Substitutions in an antibody Fv against a Thalassotalea cell division inhibitor

The target was a cell division inhibitor from Thalassotalea: MNNLTTVSTTAKRPIHWLNVKSIQEVSQASLQYVDICKRHALDKKWVLLVNPEGEAIAALNDLPHLDKSKILKVNTTKTPVSFDNIKSALCKGNCSAVVLCNPCLKQQEIAELQKYARLGKTECVVLTNNKTIH

The starting Fv, numbered sequentially along its heavy (H:) and light (L:) chains, was: VH: QVQLVQSGAEVKKPGSSVKVSCKASGGSLSNYLVSWVRQAPGQGLEWMGGILPFLDLANYAQKFQGRVTITADESTSTAYMELSSLRSEDTAVYYCARGQNQLLDMGFWGQGTLVTVSS VL: DIVMTQSPDSLAVSLGERATINCKSSQSLFDEVIDKYMLAWYQQKPGQPPKLLIYWASNRASGVPDRFSGSGSGTDFTLTISSLQAEDVAVYYCQQYGFWYYTFGQGTKVEIK

Folding the sequences together gives this model.
């Protein structure tokens, strides 16, 4: 279940700045990475991947026309990424998308991501192995 | 074209700190890794660390961990490197560099800042 | 940390002849997501900051003459100057940026024989 939907989209095509996806298998994660990168293929801004699963992101190799130079990976085991780092990435307009893979964030912090994503016009996708993220 | 202008040369005593600035004009630092690289007299290049300003995230080489702090002020398009507990072997030219062709390369370089540590 | 080793430490080459500089990394520099080798080459002339020559192992940076070329894969990389000019006298550095803690090779001095 998506954690957050923009309530203000009554008269125009909805823009879902925050999408929370429950991922149980690697193949589901692979489909999300492919879908996200396709949606942003024509944008010249970063697609930021935070702590992506290596097996799942290998699916991007099946997209021969994707400009992969726009994809930035940050692995938290060597470079810790905090809520403040994520907020900065979302609100400053440097990224077209930010993908958070099993982030160590409080439920309140996840709920706040939509605000920052909207401010920066940056799609935020949270991939989690929890069945519910309220 | 982006131009990186660094603060002027400094003479410091051992045990003190130095803070070098790097101001960008003709472009932004926000989208790019801003690196600090030093070169002791007659020696090679040594990467000290860098910052991704849009993430407000800095990484440091293990050798400098605990002594170096790298920051960026996006409102003034200026990056800073502060090195503490200075020793004579810290005498070097300190360069800032920013990406040019890709976000993570070092395609634009500042003019360098000589820091001399002497008693 | 990733160790970058250059050979030779210095090289004397006659004008118009080929200069070849090798660089070896302790680990592969291939990034599977972007499908590129994260290896750069820099030129540094006396009294000047370094200048980027090559990125992604083989891509010439803007304004770099055609006589400079980069090649290699995995852990083994080469910078070639096909016809050495007087202005090419410099120290050349390879540098990895495939890992967040960047490292340089020790440098190779190129001189006119």
């Amino acid at each position: 279940m998506n954690n957050l939907t923009t309530v203000s989209t009554t008269a125009k095509r909805p823009i879902h700045w925050l999408n929370v996806k429950s991922i149980q298998e690697v193949s589901q994660a692979s489909l999300q990475y492919v879908d996200i990168c396709k949606r942003h293929a024509l944008d010249k801004k970063w697609v930021l991947l935070v702590n992506p699963e290596g097996e799942a992101i290998a699916a991007l190799n099946d997209l021969p026309h994707l400009d992969k130079s726009k994809i930035l990976k940050v692995n938290t085991t060597k470079t810790p990424v905090s809520f403040d780092n994520i907020k900065s990435a979302l609100c400053k307009g440097n990224c077209s998308a930010v993908v958070l893979c099993n982030p160590c964030l409080k439920q309140q912090e996840i709920a706040e991501l939509q605000k920052y994503a909207r401010l920066g016009k940056t799609e935020c996708v949270v991939l989690t192995n929890n069945k519910t993220i309220h | 074209q982006v131009q990186l202008v660094q603060s002027g040369a400094e003479v410091k005593k051992p045990g003190s700190s130095v803070k070098v600035s790097c101001k960008a004009s003709g472009g932004s630092l926000s989208n790019y890794l801003v690196s600090w690289v030093r070169q002791a007299p007659g020696q090679g290049l040594e990467w000290m660390g860098g910052i991704l300003p849009f993430l407000d995230l800095a990484n440091y080489a293990q050798k400098f961990q605990g002594r170096v702090t790298i920051t960026a002020d996006e409102s003034t398009s200026t990056a800073y490197m502060e090195l503490s507990s200075l020793r004579s072997e810290d005498t070097a030219v300190y360069y800032c560099a920013r990406g040019q062709n890709q976000l993570l390369d070092m395609g634009f370089w500042g003019q360098g800042t000589l820091v001399t540590v002497s008693s | 940390d990733i160790v970058m080793t250059q050979s030779p430490d210095s090289l004397a080459v006659s004008l118009g002849e080929r200069a070849t500089i090798n660089c070896k990394s302790s680990q592969s520099l291939f990034d599977e997501v972007i499908d590129k080798y994260m290896l750069a080459w820099y030129q540094q002339k006396p009294g000047q900051p370094p200048k980027l020559l090559i990125y992604w192992a083989s891509n010439r940076a803007s304004g770099v003459p055609d006589r400079f070329s980069g090649s290699g894969s995995g852990t083994d990389f080469t910078l070639t100057i096909s016809s050495l000019q007087a202005e090419d006298v410099a120290v050349y550095y390879c540098q990895q940026y495939g890992f967040w803690y960047y490292t340089f090779g020790q440098g190779t001095k190129v001189e006119i024989k």

All structures and binding effects described here were computed, and none was checked by experiment.

Trial 1 changed H:Phe54 to Ser and scored far below the starting design, which remained the incumbent. The phenylalanine, in CDR-H2, had rested against target Trp46, Leu72, Asn94 and Cys95, with a backbone hydrogen bond to Ser88. With serine, the complex could not be modeled reliably. A small polar side chain probably could not replace a large nonpolar ring in this mostly hydrophobic patch.

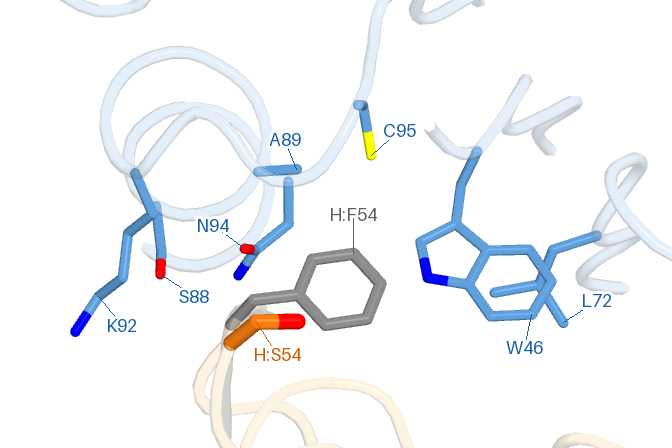
H:Phe54 to Ser, with the old side chain in gray, the new one in orange and target residues including Trp46, Leu72 and Cys95 in blue. Only one of the repeated predictions is pictured each time, with dashes for its possible hydrogen bonds; a bond that most other predictions lack is treated as absent in the text.

Trial 2, H:Leu55 to Met, scored far above the starting design and became the incumbent. The leucine had packed against target Asn85 and hydrogen bonded to it through the backbone. Methionine kept both interactions and also reached target Leu48 and Ala89, suggesting that its longer, flexible chain fitted nonpolar surface that the branched leucine missed. Elsewhere, H:Leu57 gained contact with target Asn85, L:Trp100 bonded to the backbone of target Lys73, and H:Asn59 traded its hydrogen bond to target Thr79 for packing.

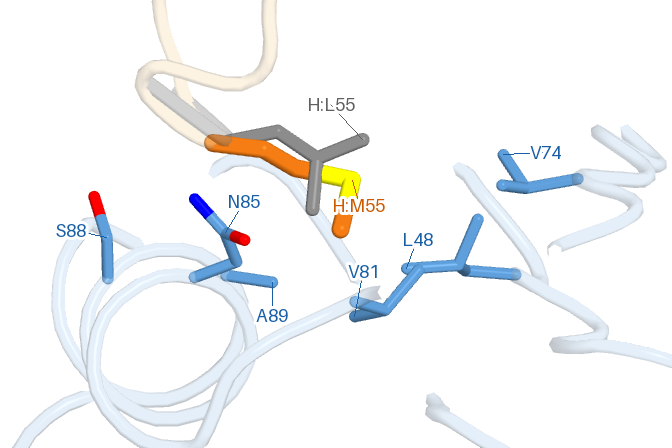
H:Leu55 to Met beside target Leu48, Val81, Asn85 and Ala89.

Trial 3 combined H:Asn31 to Gly, H:Ala58 to Glu and L:Tyr101 to His, and scored about level with the incumbent, which was retained. In CDR-H1, glycine kept the backbone hydrogen bond to target Trp46 but lost the asparagine's other bonds to Trp46 and Asn94. H:Ala58 had only grazed target Thr79, and glutamate found no lasting partner. In CDR-L3, histidine gave up the tyrosine's hydrogen bonds to target Lys78 and Thr79. H:Gln102 gained packing against target Trp46, but the contacts did not clearly explain why the losses cost so little.

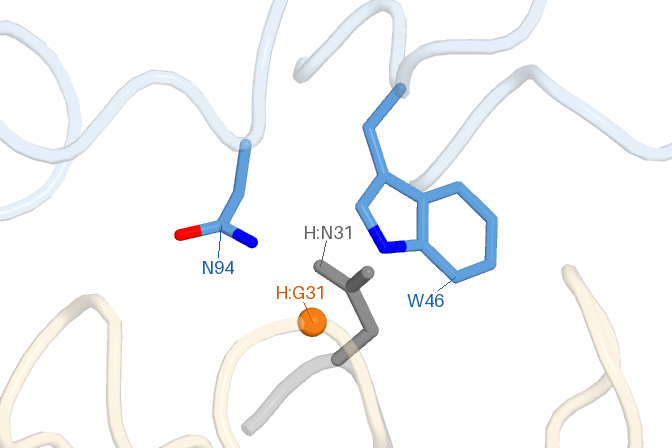
H:Asn31 to Gly with target Trp46 and Asn94.

Trial 4 made H:Asn31 to Asp, H:Met106 to Ala and L:Asp35 to Gln. The set was predicted to be helpful, and all three were carried forward. H:Asp31 still hydrogen bonded to target Trp46 and Asn94, while neither residue at H:106, in CDR-H3, made steady contact. In CDR-L1, the aspartate had scarcely reached target Asn61, whereas the longer, neutral glutamine packed against it and formed a hydrogen bond. That was a plausible source of the gain, which came despite lost contacts with target Lys78 and Thr79, but this trial did not separate the substitutions.

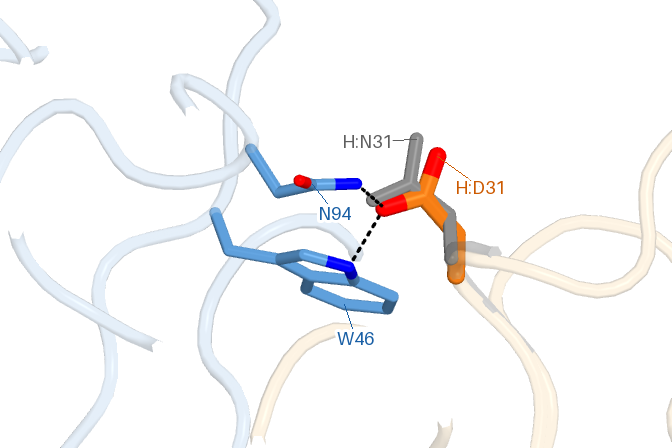
H:Asn31 to Asp next to target Trp46 and Asn94.

Trial 5 introduced H:Gln102 to Phe, L:Val33 to Thr and L:Phe99 to Ile, which together were predicted to be harmless but no better, and were not kept. The new CDR-H3 ring extended the glutamine's contact with target Trp46 to Lys44, Lys45 and Lys70. Threonine held on to target Ile71 and Lys73 and added a hydrogen bond to the latter, but lost the valine's packing with Ile57, Leu60 and Lys68. Position L:99 stayed on the fringe. Gains in one loop may have offset losses in another.

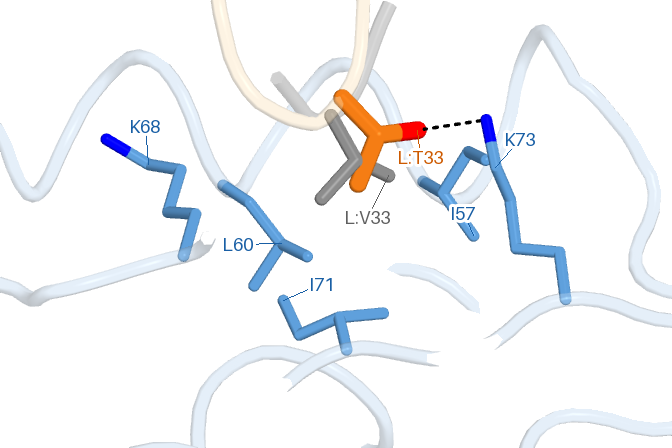
L:Val33 to Thr among target Ile57, Leu60, Lys68, Ile71 and Lys73.

Trial 6, H:Ser30 to Phe, scored below the incumbent and was dropped. The serine had hydrogen bonded to target Asn94, whereas the ring only brushed Lys92 and Asn94. Neighboring H:Asp31 also lost its hydrogen bond and packing with target Trp46. This polar spot seemed to suit a small hydroxyl side chain better than a bulky hydrophobic one.

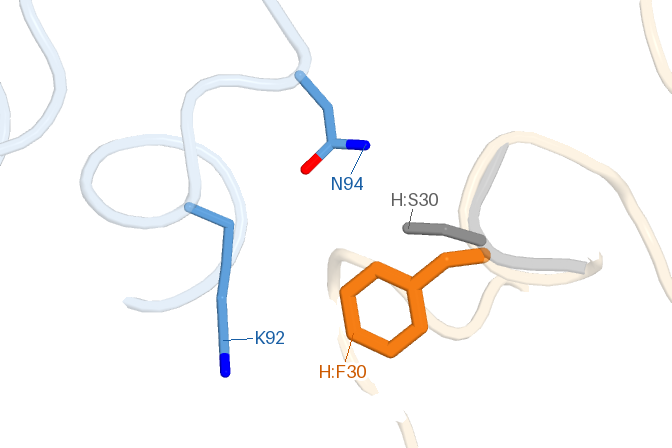
H:Ser30 to Phe near target Lys92 and Asn94.

Trial 7 returned H:Asp31 to Asn and scored about the same as the incumbent, so aspartate stayed. Both residues hydrogen bonded to target Trp46 and Asn94 and lay against Trp46, with asparagine adding a backbone bond to that tryptophan. The charge therefore appeared unimportant, and the gain in trial 4 more likely came from L:Gln35, H:Ala106 or both.

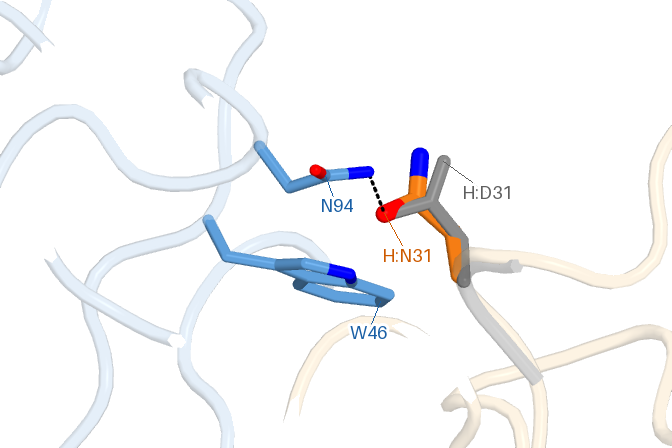
H:Asp31 to Asn alongside target Trp46 and Asn94.

Trial 8 changed H:Asp56 to Trp, which was predicted to be harmful and was discarded. The backbone hydrogen bond from this CDR-H2 position to target Asn85 survived, and the indole added packing against target Lys92, so the contacts alone did not account for the decline. Removing a negative charge near that lysine, or leaving a large ring partly exposed, may have cost more than the packing returned.

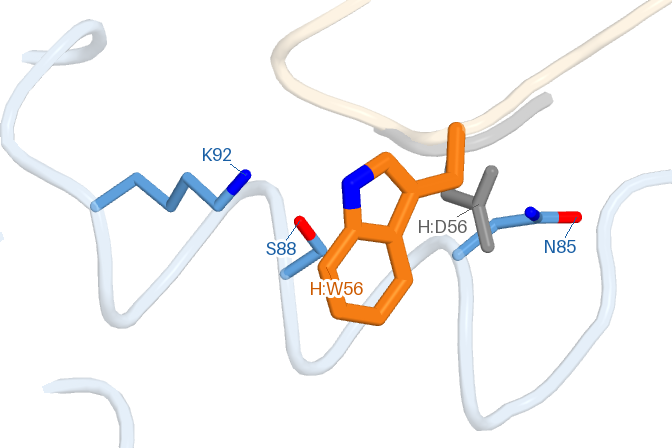
H:Asp56 to Trp with target Asn85, Ser88 and Lys92.

Trial 9, H:Phe54 to Tyr, scored far below the incumbent. Tyrosine still touched target Leu72 and Asn94 and made a main-chain hydrogen bond with Ala89, but it lost the packing against Trp46, Ala89 and Cys95 and the bond to Ser88. The hydrogen bonds from H:Ser30 to target Asn94 and from H:Asp31 to target Trp46 disappeared too. An aromatic ring was evidently not enough, probably because the site had neither room nor a partner for the added hydroxyl.

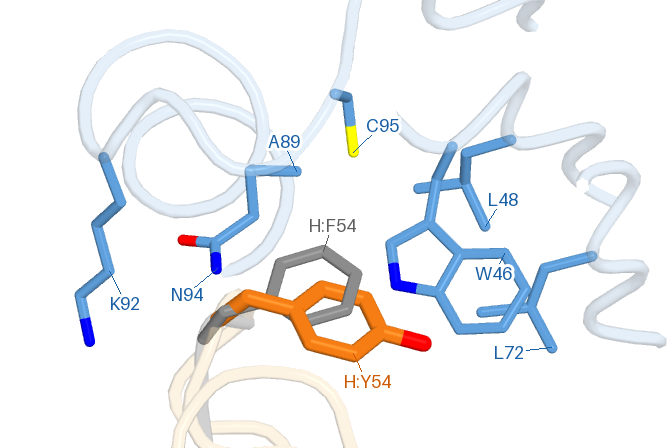
H:Phe54 to Tyr amid target Trp46, Leu72, Ala89, Asn94 and Cys95.

In trial 10, H:Phe54 to Asn was predicted to be severely damaging, and phenylalanine was retained. The variant had no dependable placement on the target, so its contacts could not be read. Like serine, the amide was presumably too small and polar to fill the space between target Trp46, Leu72 and Ala89.

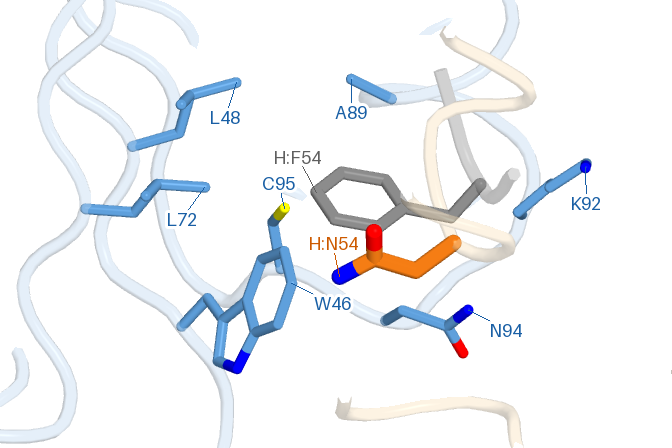
H:Phe54 to Asn with target Trp46, Leu48, Leu72 and Ala89.

Trial 11 combined H:Leu52 to Arg, H:Phe54 to Glu and H:Leu57 to Phe, and scored far below the incumbent. Beforehand, H:Leu52 had lightly touched target Leu72 and H:Leu57 had leaned on target Asn85. Afterward, the binding arrangement was too uncertain to interpret. Putting a charge in place of the H:Phe54 ring was a likely cause, given the single substitutions there, although the other two changes could have contributed.

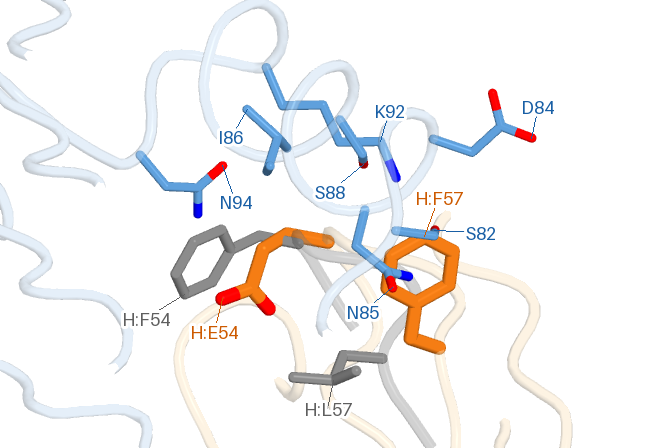
H:Phe54 to Glu and H:Leu57 to Phe, laid onto the earlier design's pose, near target Asn85, Ser88, Lys92 and Asn94.

Trial 12 made H:Leu52 to Met, H:Phe54 to Val and L:Asp31 to Ser. The set was predicted to be very harmful and was not kept. Again no trustworthy complex emerged. Valine is hydrophobic but was probably too short to stand in for the ring, and serine removed the charge that had formed a salt bridge with target Lys73. The blame could not be assigned to any one substitution.

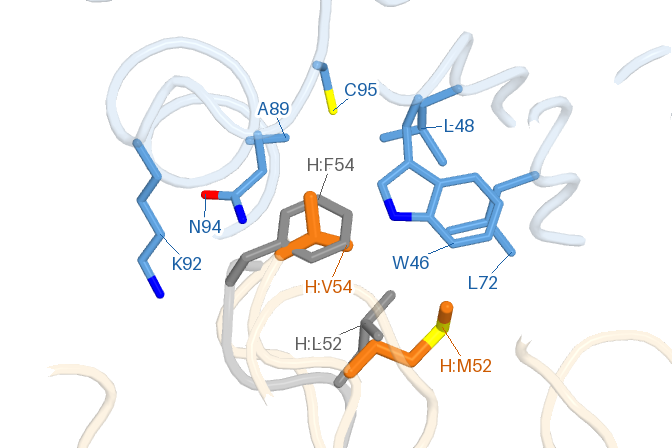
H:Phe54 to Val and H:Leu52 to Met beside target Trp46, Leu48, Leu72 and Cys95.

Trial 13, H:Leu52 to Ile, was predicted to be tolerated without benefit, leaving the incumbent in place. A glancing contact with target Leu72 gave way to an equally faint one with Val74. Packing was lost between H:Met55 and target Asn85 and between L:Trp100 and target Val74, at no evident cost. With so little direct contact, the branching of this side chain seemed to matter little.

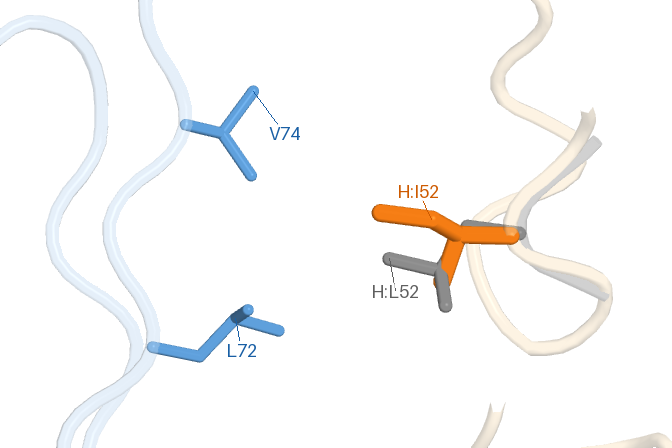
H:Leu52 to Ile near target Leu72 and Val74.

Trial 14 introduced H:Pro53 to Val, H:Leu103 to Arg and L:Glu32 to Asp. It scored above the incumbent and replaced it. All three new residues only skimmed the target: valine at Lys92, as proline had, arginine at Trp46, where leucine had made no steady contact, and aspartate at Asn61, much like glutamate. The clearer changes lay elsewhere. H:Leu52 settled against target Leu72, H:Asn59 regained its hydrogen bond to target Thr79, and H:Asp31 exchanged its earlier contacts with target Trp46 for a backbone bond. The benefit may have come indirectly, through loop shape, but no single substitution could be credited.

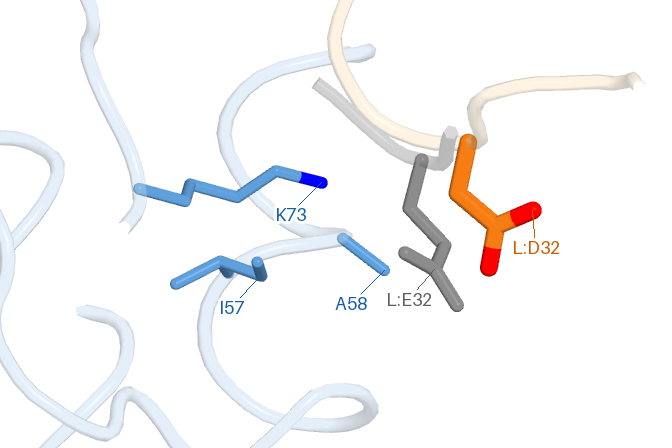
L:Glu32 to Asp with target Ile57, Ala58 and Lys73.

Trial 15 combined H:Gln102 to Gly, L:Phe99 to Asp and L:Trp100 to Tyr, scored on a par with the incumbent and was not adopted. Glycine gave up the glutamine's hydrogen bond to the backbone of target Lys44 and its packing against Trp46, Ser69 and Lys70. Tyrosine kept the tryptophan's contact with target Val74 and added Leu72 and Lys73, including a bond to the lysine's backbone. L:Asp99, replacing a ring that hardly met the target, formed a salt bridge with target Lys78, but L:Asp1 lost its own. Target Lys73 likewise switched from L:Asp31 to L:Asp32. The salt bridges had merely changed partners, and the packing changes may have canceled out.

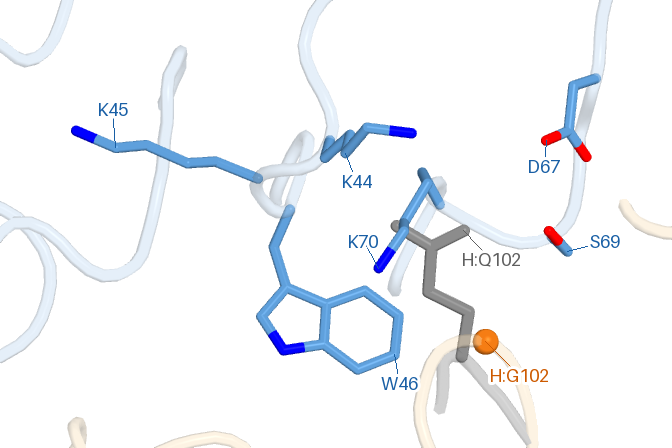
H:Gln102 to Gly beside target Lys44, Trp46, Ser69 and Lys70.

The best design overall came from trial 14: VH: QVQLVQSGAEVKKPGSSVKVSCKASGGSLSDYLVSWVRQAPGQGLEWMGGILVFMDLANYAQKFQGRVTITADESTSTAYMELSSLRSEDTAVYYCARGQNQRLDAGFWGQGTLVTVSS VL: DIVMTQSPDSLAVSLGERATINCKSSQSLFDDVIQKYMLAWYQQKPGQPPKLLIYWASNRASGVPDRFSGSGSGTDFTLTISSLQAEDVAVYYCQQYGFWYYTFGQGTKVEIK

It scored far above the start and had a confidently modeled interface. It carried H:Asn31 to Asp, H:Pro53 to Val, H:Leu55 to Met, H:Leu103 to Arg, H:Met106 to Ala, L:Glu32 to Asp and L:Asp35 to Gln.

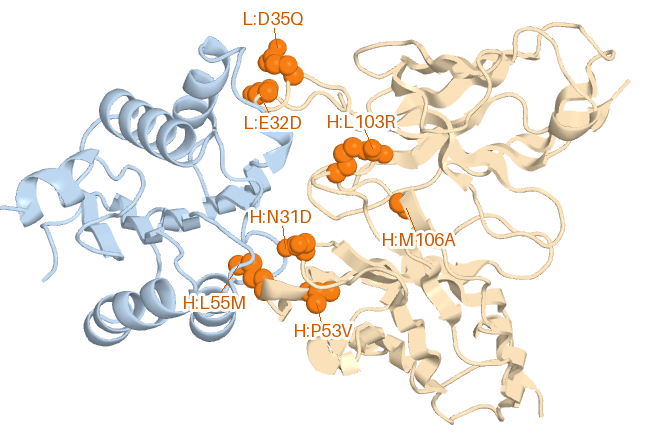
The whole final complex, with the target in pale blue, the binder in pale orange and side chains that differ from the start as orange spheres.

The predictions favored a hydrophobic anchor in CDR-H2: phenylalanine at H:54, against target Trp46, Leu72, Ala89 and Cys95, and flexible methionine at H:55, reaching target Leu48. Around it, they preferred a small hydrogen-bonding residue at H:30 for target Asn94, and aspartate over tryptophan at H:56. The favored light chain offered L:Val33 to target Ile57 and Ile71, acidic side chains to target Lys73 and Lys78, and L:Gln35 to target Asn61, though none of these was tested alone. Conservative swaps at H:31 and H:52 made little difference. For predicted binding, the changes to avoid were bulky aromatics at H:30 or H:56 and, above all, replacing H:Phe54, even with tyrosine.